User: How can a small helical binder grip a sheet where greasy side chains lie among charged and polar ones? The target is a uroporphyrinogen decarboxylase (URO-D) domain-containing protein from Exiguobacterium.

Target sequence: MSETLERYPPDQFMIPCHLIGKNFSPRVASEKTGIRFYTQTEVGEMERIGKQIATHGHASFEPPMEFQQMENPYIGLFWMVDTLTEHIDTLRSCGADHIYIDLGVIYYGDLKLGFDPDFLMKLANLKIEFWISGYEEKGENS

Starting minibinder: HLTPVEVRDQFLEAADNGDTAKVRELLKDYPRAAQFGAQKFLIIALFQMNGGKETPRELREKVGALSPEQLEELAVAVIES

A model of the two together, with the target as the first chain:
């Protein structure tokens, strides 16, 4: 009726950061930084997918859940950039050759993103890739 | 009712366990959040299977060009490999 065509829920952000490297050790990186990875693979581990020995280390982390439940969806993104600013040199020294923030946005109607200059400056100083992928929802019939 | 992060977590757990029925269920019930999860899974899985010959960005472009049906079938095929 009127509820989904005239009023939109807030956009939802998914904010993983992925780290990959030929000599990257997620265990060592987590130990040195205190970052908790929700997925990780060490070089040399046998992977079930493809039945192969991992040639690269891989890890992913995300903002703490409490920041992802805030009314301002950017809070988790600010946390991610600040966390990476603190630890980027250590993460690279642990072998992370590819580091990128992979922002996924689930939105209704128009996608509207805005970033202030201080955020953009901090992001640029990291010298990492920043990906944005938008996924439009059509209310209850998505 | 799952949040997008919960959907991703269930997707990754299902993929790790080889549970392709659950993967298909998530893509049906949560098409946007599970699409995000599937694309991220595929980029990393294909990167490792390719021995790093293609960068994550190159793989993102290839995975992003897939239709939802193609994405589902590729994810299932990779999980079953």
């Amino acid at each position: 009726m009127s509820e989904t065509l005239e009023r939109y829920p807030p956009d939802q952000f998914m904010i993983p950061c992925h780290l990959i490297g030929k000599n990257f050790s997620p265990r060592v990186a987590s130990e040195k930084t205190g970052i908790r990875f929700y997925t990780q693979t060490e070089v040399g581990e046998m992977e079930r997918i493809g039945k192969q020995i991992a040639t690269h280390g891989h890890a992913s982390f995300e903002p703490p859940m409490e920041f992802q439940q805030m009314e301002n969806p950017y809070i988790g993104l600010f946390w991610m950039v600040d966390t990476l600013t603190e630890h980027i040199d250590t993460l690279r020294s642990c072998g992370a050759d590819h580091i990128y923030i992979d922002l996924g946005v689930i939105y209704y109607g128009d996608l509207k993103l805005g970033f202030d200059p201080d955020f953009l400056m901090k992001l640029a100083n990291l010298k990492i890739e920043f990906w944005i992928s938008g996924y439009e929802e059509k209310g209850e019939n998505s | 009712h799952l949040t997008p992060v919960e959907v991703r977590d269930q997707f990754l757990e299902a993929a790790d366990n080889g549970d392709t029925a659950k993967v298909r269920e998530l893509l049906k019930d949560y098409p946007r959040a599970a699409q995000f999860g599937a694309q991220k899974f595929l980029i990393i899985a294909l990167f490792q299977m390719n021995g790093g010959k293609e960068t994550p960005r190159e793989l993102r472009e290839k995975v992003g060009a897939l239709s939802p049906e193609q994405l589902e079938e590729l994810a299932v095929a990779v999980i079953e490999s």

Advisor: It has to cover the hydrophobic patches while leaving nearby polar groups with either water or a suitable partner. All structures and binding effects discussed here are computed, and none is measured.

User: What happens on mutating binder Phe47 to Tyr?

Advisor: Phe47, in helix 3, rests against target Ile20 and His56. The mutant is predicted to bind more weakly than the start, so Phe stays. Tyrosine keeps those neighbours and reaches target His98, while binder Ser81 loses its hydrogen bond to target Gly50. The added hydroxyl may be costly to bury here.

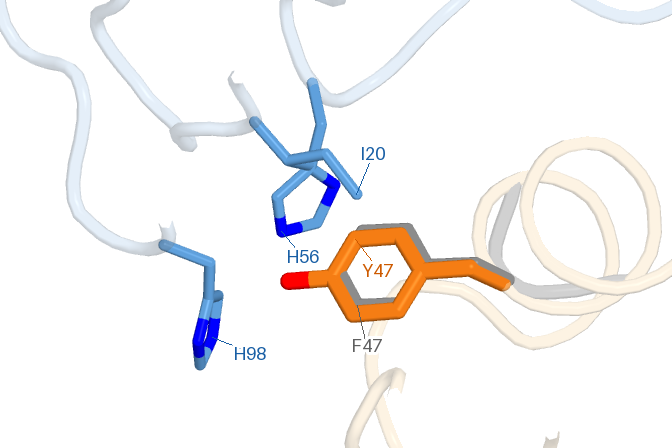
Phe47 to Tyr, with the old side chain in gray, the new one in orange, and target Ile20, His56 and His98 in blue. Throughout, dashed lines are the polar contacts of just the one model drawn; some don't hold up in repeat predictions, and the text doesn't count them.

User: What about Phe41 to Val together with Ser81 to Tyr?

Advisor: Phe41 in helix 3 touches target Ile49, and the terminal Ser81 hydrogen-bonds to the backbone of target Gly50. Predicted binding is about the same, and neither mutation is kept. Val41 still meets Ile49, and Tyr81 lies against Gly50. Binder Asp16 gains a salt bridge with target Arg48 as binder Lys40 loses its own with target Asp102, so gains and losses may cancel.

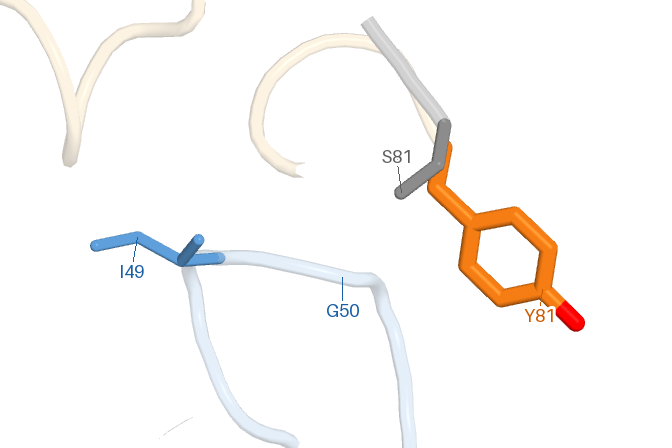
Ser81 to Tyr beside target Ile49 and Gly50.

User: And Lys40 to Ser?

Advisor: Lys40, in helix 3, lies against target Asp102 and forms a salt bridge with it. The mutation is predicted to improve binding, making this the best design so far. Serine hydrogen-bonds to the same aspartate. A short, neutral donor plausibly satisfies the carboxylate without the cost of immobilizing a long lysine and stripping water from its charge.

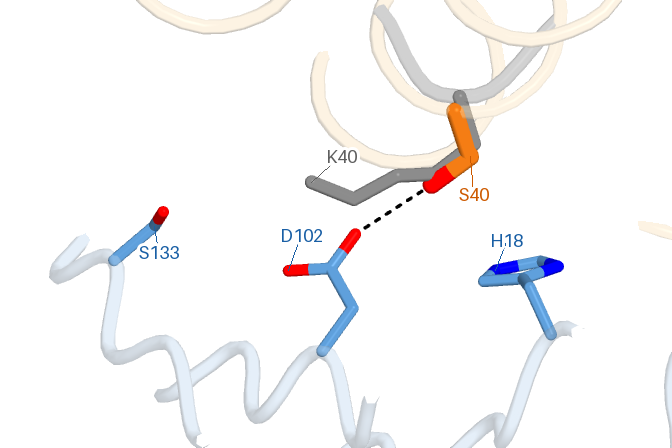
Lys40 to Ser with target His18, Asp102 and Ser133.

User: With Ser40 in place, what do Ala15 to Asp and Arg57 to His do?

Advisor: The backbone of Ala15 in helix 1 hydrogen-bonds to target Arg48, and Arg57 in helix 4 pairs with target Glu129. This mutant matches the best design so far in silico and is set aside. Asp15 keeps the backbone bond and adds a salt bridge to Arg48, though binder Asp16 loses its bond there. His57 hydrogen-bonds to Glu129. A charge pair gained may offset one surrendered.

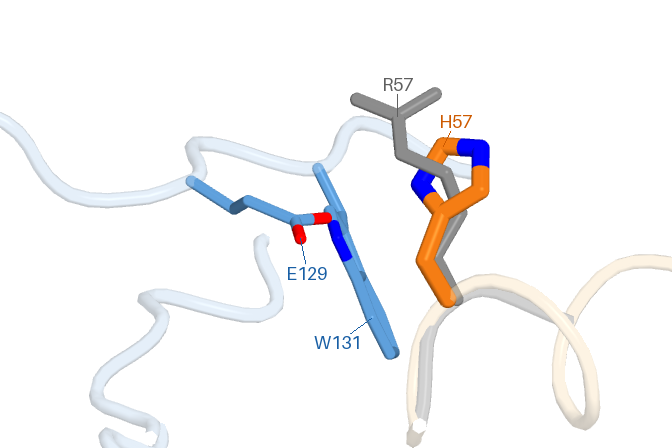
Arg57 to His near target Glu129 and Trp131.

User: How does Phe47 to Ala fare?

Advisor: In the best design so far, the ring contacts target Ile20, His56 and His98. The alanine mutant underperforms in silico and is dropped. Its methyl group only grazes Ile20, which probably leaves bare the surface that the ring covers.

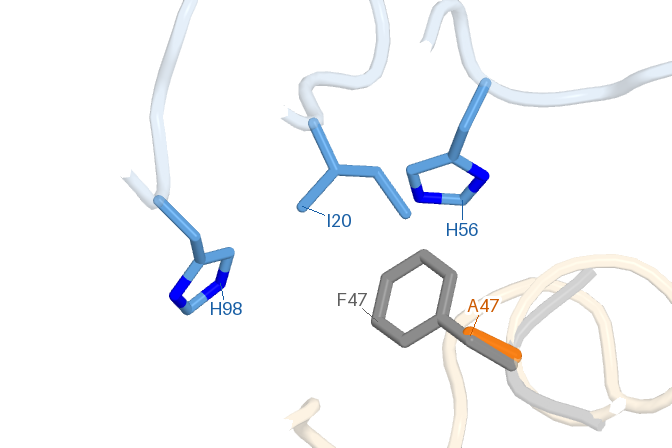
Phe47 to Ala facing target Ile20, His56 and His98.

User: What about Pro56 to Tyr with Ile79 to Asp?

Advisor: Pro56 in helix 4 nestles against target His98, Tyr100 and Trp131, while the backbone of Ile79 in helix 5 hydrogen-bonds to target Arg48. The mutant is predicted to bind far more weakly and is discarded. Tyr56 retains proline's partners and adds target Ile20, but Asp79 makes no lasting contact, and binder Phe47 parts from His98. Tyrosine may crowd the aromatic patch, or a charge replacing isoleucine may unsettle helix 5. The blame cannot be assigned to either alone.

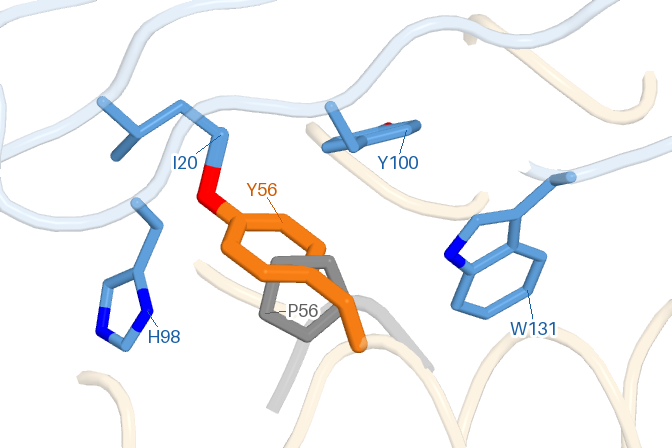
Pro56 to Tyr among target Ile20, His98, Tyr100 and Trp131.

User: What does Arg32 to Ala do?

Advisor: Arg32, in helix 3, touches target Ile106 and Tyr135, hydrogen-bonds to the Glu136 backbone and forms a salt bridge with Glu137. Computed binding is essentially unchanged, and the mutant is not adopted. Alanine contacts Ile106 and Glu137 without the polar links, suggesting that those links barely repay the cost of ordering and desolvating arginine.

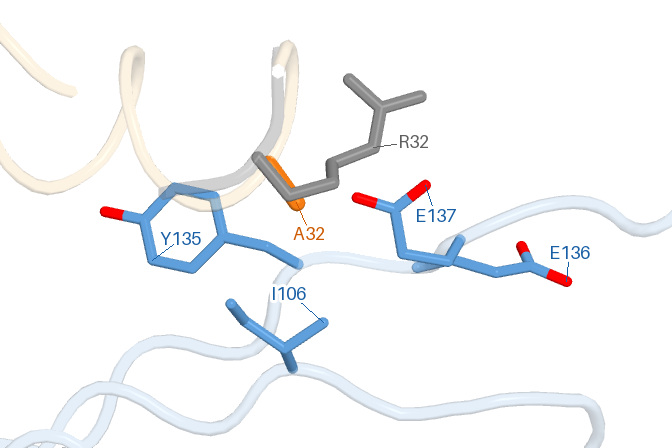
Arg32 to Ala with target Ile106, Tyr135, Glu136 and Glu137.

User: And His1 to Arg?

Advisor: His1, at the binder's N-terminus, has no persistent partner on the target. The mutation is predicted to be neutral, so His stays. Arginine finds no partner either. Binder Arg32 loses its salt bridge with target Glu137, again suggesting that this pair contributes little.

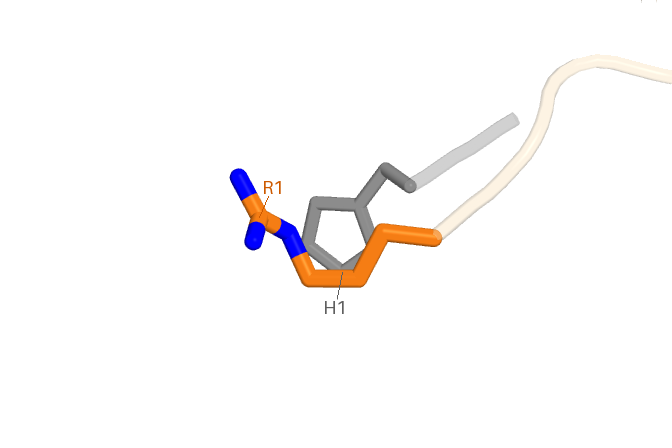
His1 to Arg, with no target residue near enough to be drawn.

User: What follows from Ala33 to Pro?

Advisor: Ala33 in helix 3 only brushes target Met14 and Ile106. Proline is predicted to impair binding and is rejected. It has no stable target contact, and neighbouring Arg32 lets go of target Ile106 and the Glu136 backbone, although binder Gln39 gains a hydrogen bond to target Asp102. Lacking an amide hydrogen and restricting the backbone, proline may distort this central helix.

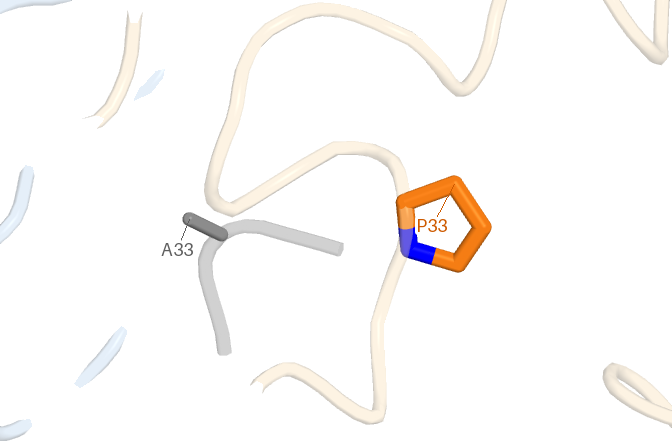
Ala33 to Pro, with the old binder laid onto the new pose and no target residue close enough to show.

User: How about Arg57 to Gln?

Advisor: Arg57 lies along target Glu129 in a salt bridge. The mutant performs about as well in silico and is not carried forward. Glutamine makes only glancing contact with target Glu129 and Trp131. Together with the histidine variant, this suggests that a positive charge is dispensable here.

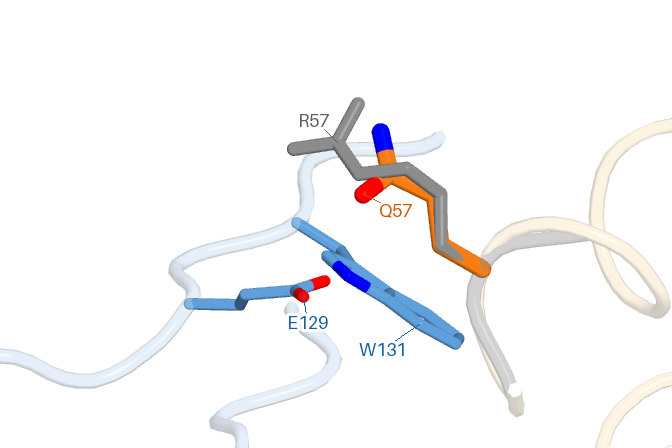
Arg57 to Gln beside target Glu129 and Trp131.

User: What of Ala15 to Leu plus Gly18 to Val?

Advisor: Ala15 offers its backbone to target Arg48, which the loop residue Gly18 just skims. This pair underperforms the best design so far in silico, so neither is kept. Leu15 leans on target Ile49 but loses the Arg48 hydrogen bond, and Val18 has no settled contact. Leucine may displace the end of helix 1, or valine may resist a turn that glycine allows.

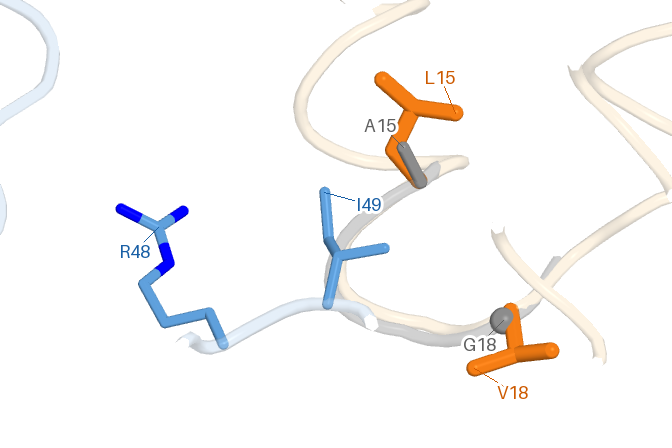
Ala15 to Leu and Gly18 to Val near target Arg48 and Ile49.

User: And Phe36 to Ile?

Advisor: Phe36 in helix 3 spreads over target Met14, Pro16, Asp102, Gly104 and Tyr135. Modelled binding holds level, and Phe remains. Isoleucine keeps Met14 and Tyr135 and picks up target Ile106, while binder Ser40 switches its hydrogen bond from Asp102 to target His18. This patch seems to accept hydrophobic bulk with or without a ring.

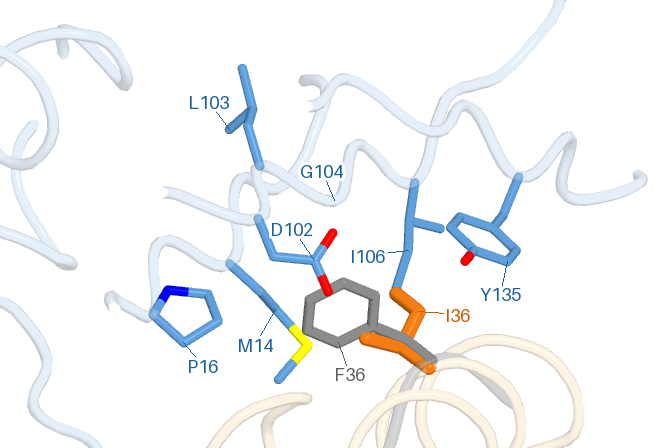
Phe36 to Ile over target Met14, Pro16, Asp102, Gly104, Ile106 and Tyr135.

User: What happens with Phe47 to Ser?

Advisor: Phe47 covers target Ile20, His56 and His98. With serine, the design is predicted to bind more weakly, so Phe is retained. Ser47 has no sustained contact with the target. Taken with alanine and tyrosine, this points to a need for a side chain that is both large and nonpolar at its tip.

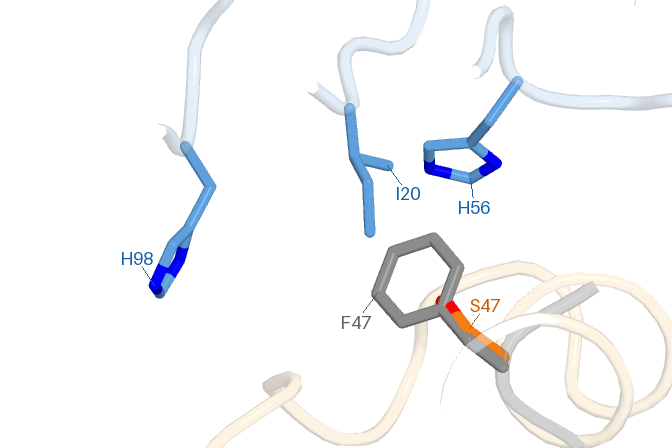
Phe47 to Ser opposite target Ile20, His56 and His98.

User: How do Ile43 to Val and Val78 to Thr fare together?

Advisor: Ile43 in helix 3 sits against target Trp131, and Val78 in helix 5 lightly touches target Ile49. No real change in binding is predicted, and both mutations are left behind. Val43 only skims target Tyr100 and Trp131, while Thr78 stays at the fringe of Ile49. The trimming may be tolerated because binder Pro56 and Arg60 also cover Trp131.

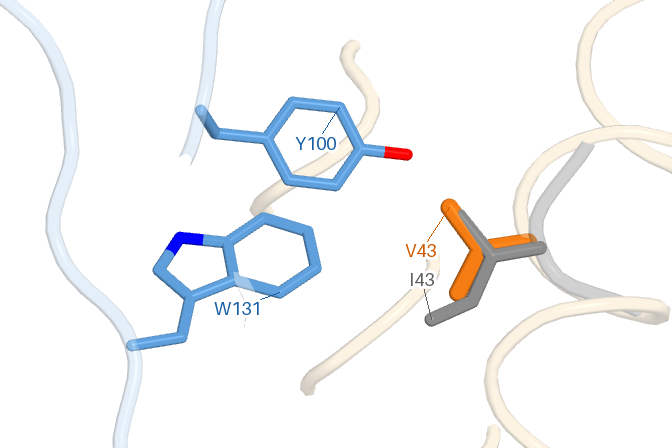
Ile43 to Val near target Tyr100 and Trp131.

User: What about Arg32 to Ala combined with Gly37 to Tyr?

Advisor: Arg32 engages target Ile106 and the stretch from Tyr135 to Glu137, whereas Gly37, also in helix 3, has no regular partner. The mutant outperforms in silico and becomes the best design so far, with both mutations kept. Tyr37 lies against target Met14 and Glu62 and hydrogen-bonds to the glutamate. Ala32 touches Ile106, Tyr135 and Glu137, and binder Phe36 now reaches target Leu103. Since Arg32 to Ala alone is neutral in the predictions, tyrosine probably supplies the gain, its ring filling unused space and its hydroxyl meeting a carboxylate.

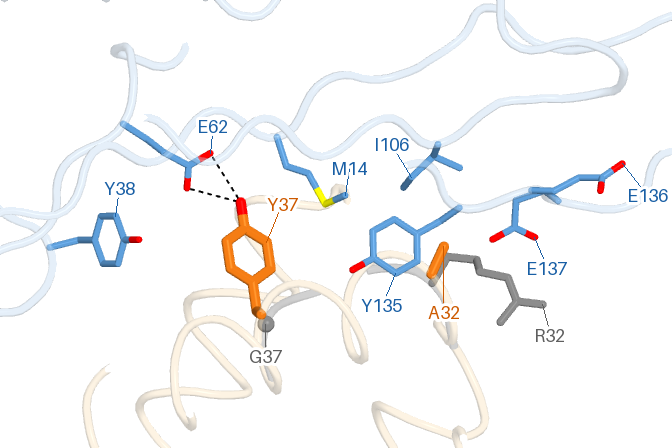
Arg32 to Ala and Gly37 to Tyr with target Met14, Tyr38, Glu62, Ile106, Tyr135 and Glu137.

User: From there, what do Pro4 to Tyr and Ala32 to Met do?

Advisor: Pro4 in helix 1 contacts target Gln12 and Met14, and Ala32 meets target Ile106, Tyr135 and Glu137. The mutant is predicted to bind about equally well and is not kept. Tyr4 additionally reaches Ile106, while Met32 has the same partners as alanine. The added contact does not explain the level result.

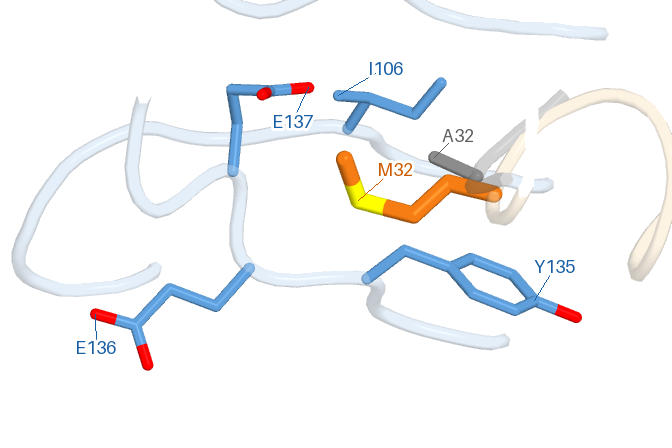
Ala32 to Met beside target Ile106, Tyr135, Glu136 and Glu137.

User: Which design is best overall?

Advisor: It carries Arg32 to Ala, Gly37 to Tyr and Lys40 to Ser. It is predicted to bind far more tightly than the start, and its interface is modelled with confidence.

Final sequence: HLTPVEVRDQFLEAADNGDTAKVRELLKDYPAAAQFYAQSFLIIALFQMNGGKETPRELREKVGALSPEQLEELAVAVIES

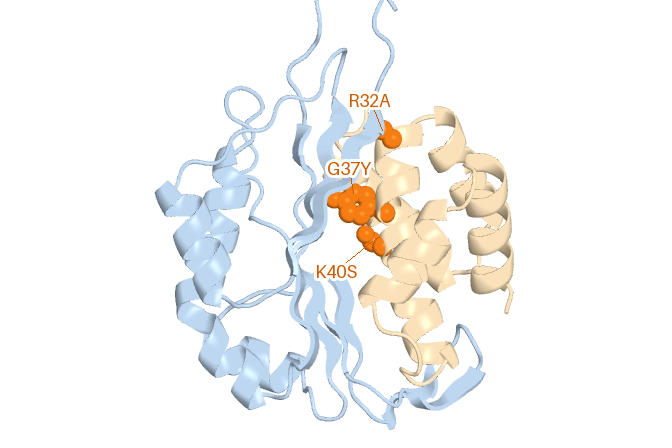
The whole final complex, with the target in pale blue, the binder in pale orange and the side chains that differ from the start as orange spheres.

User: So what does this target want from a binder?

Advisor: The predictions favor an interface built around helix 3. That means phenylalanine at binder position 47 against target Ile20, His56 and His98, tyrosine at 37 for target Met14 and Glu62, and a small hydrogen-bonding residue at 40 near target Asp102. Position 36 accepts either phenylalanine or isoleucine.

Around that core, the favored design holds binder Pro56 and Arg60 against target Trp131 and presents the backbone of Ala15, Asp16 and Ile79 to target Arg48, though these contributions are not individually isolated. Binder positions 32 and 57 are tolerant, and their salt bridges appear optional.

The predictions argue against shrinking Phe47 or adding a hydroxyl to it, and against proline at binder position 33. They also disfavor Leu15 combined with Val18 and, most strongly, Tyr56 combined with Asp79.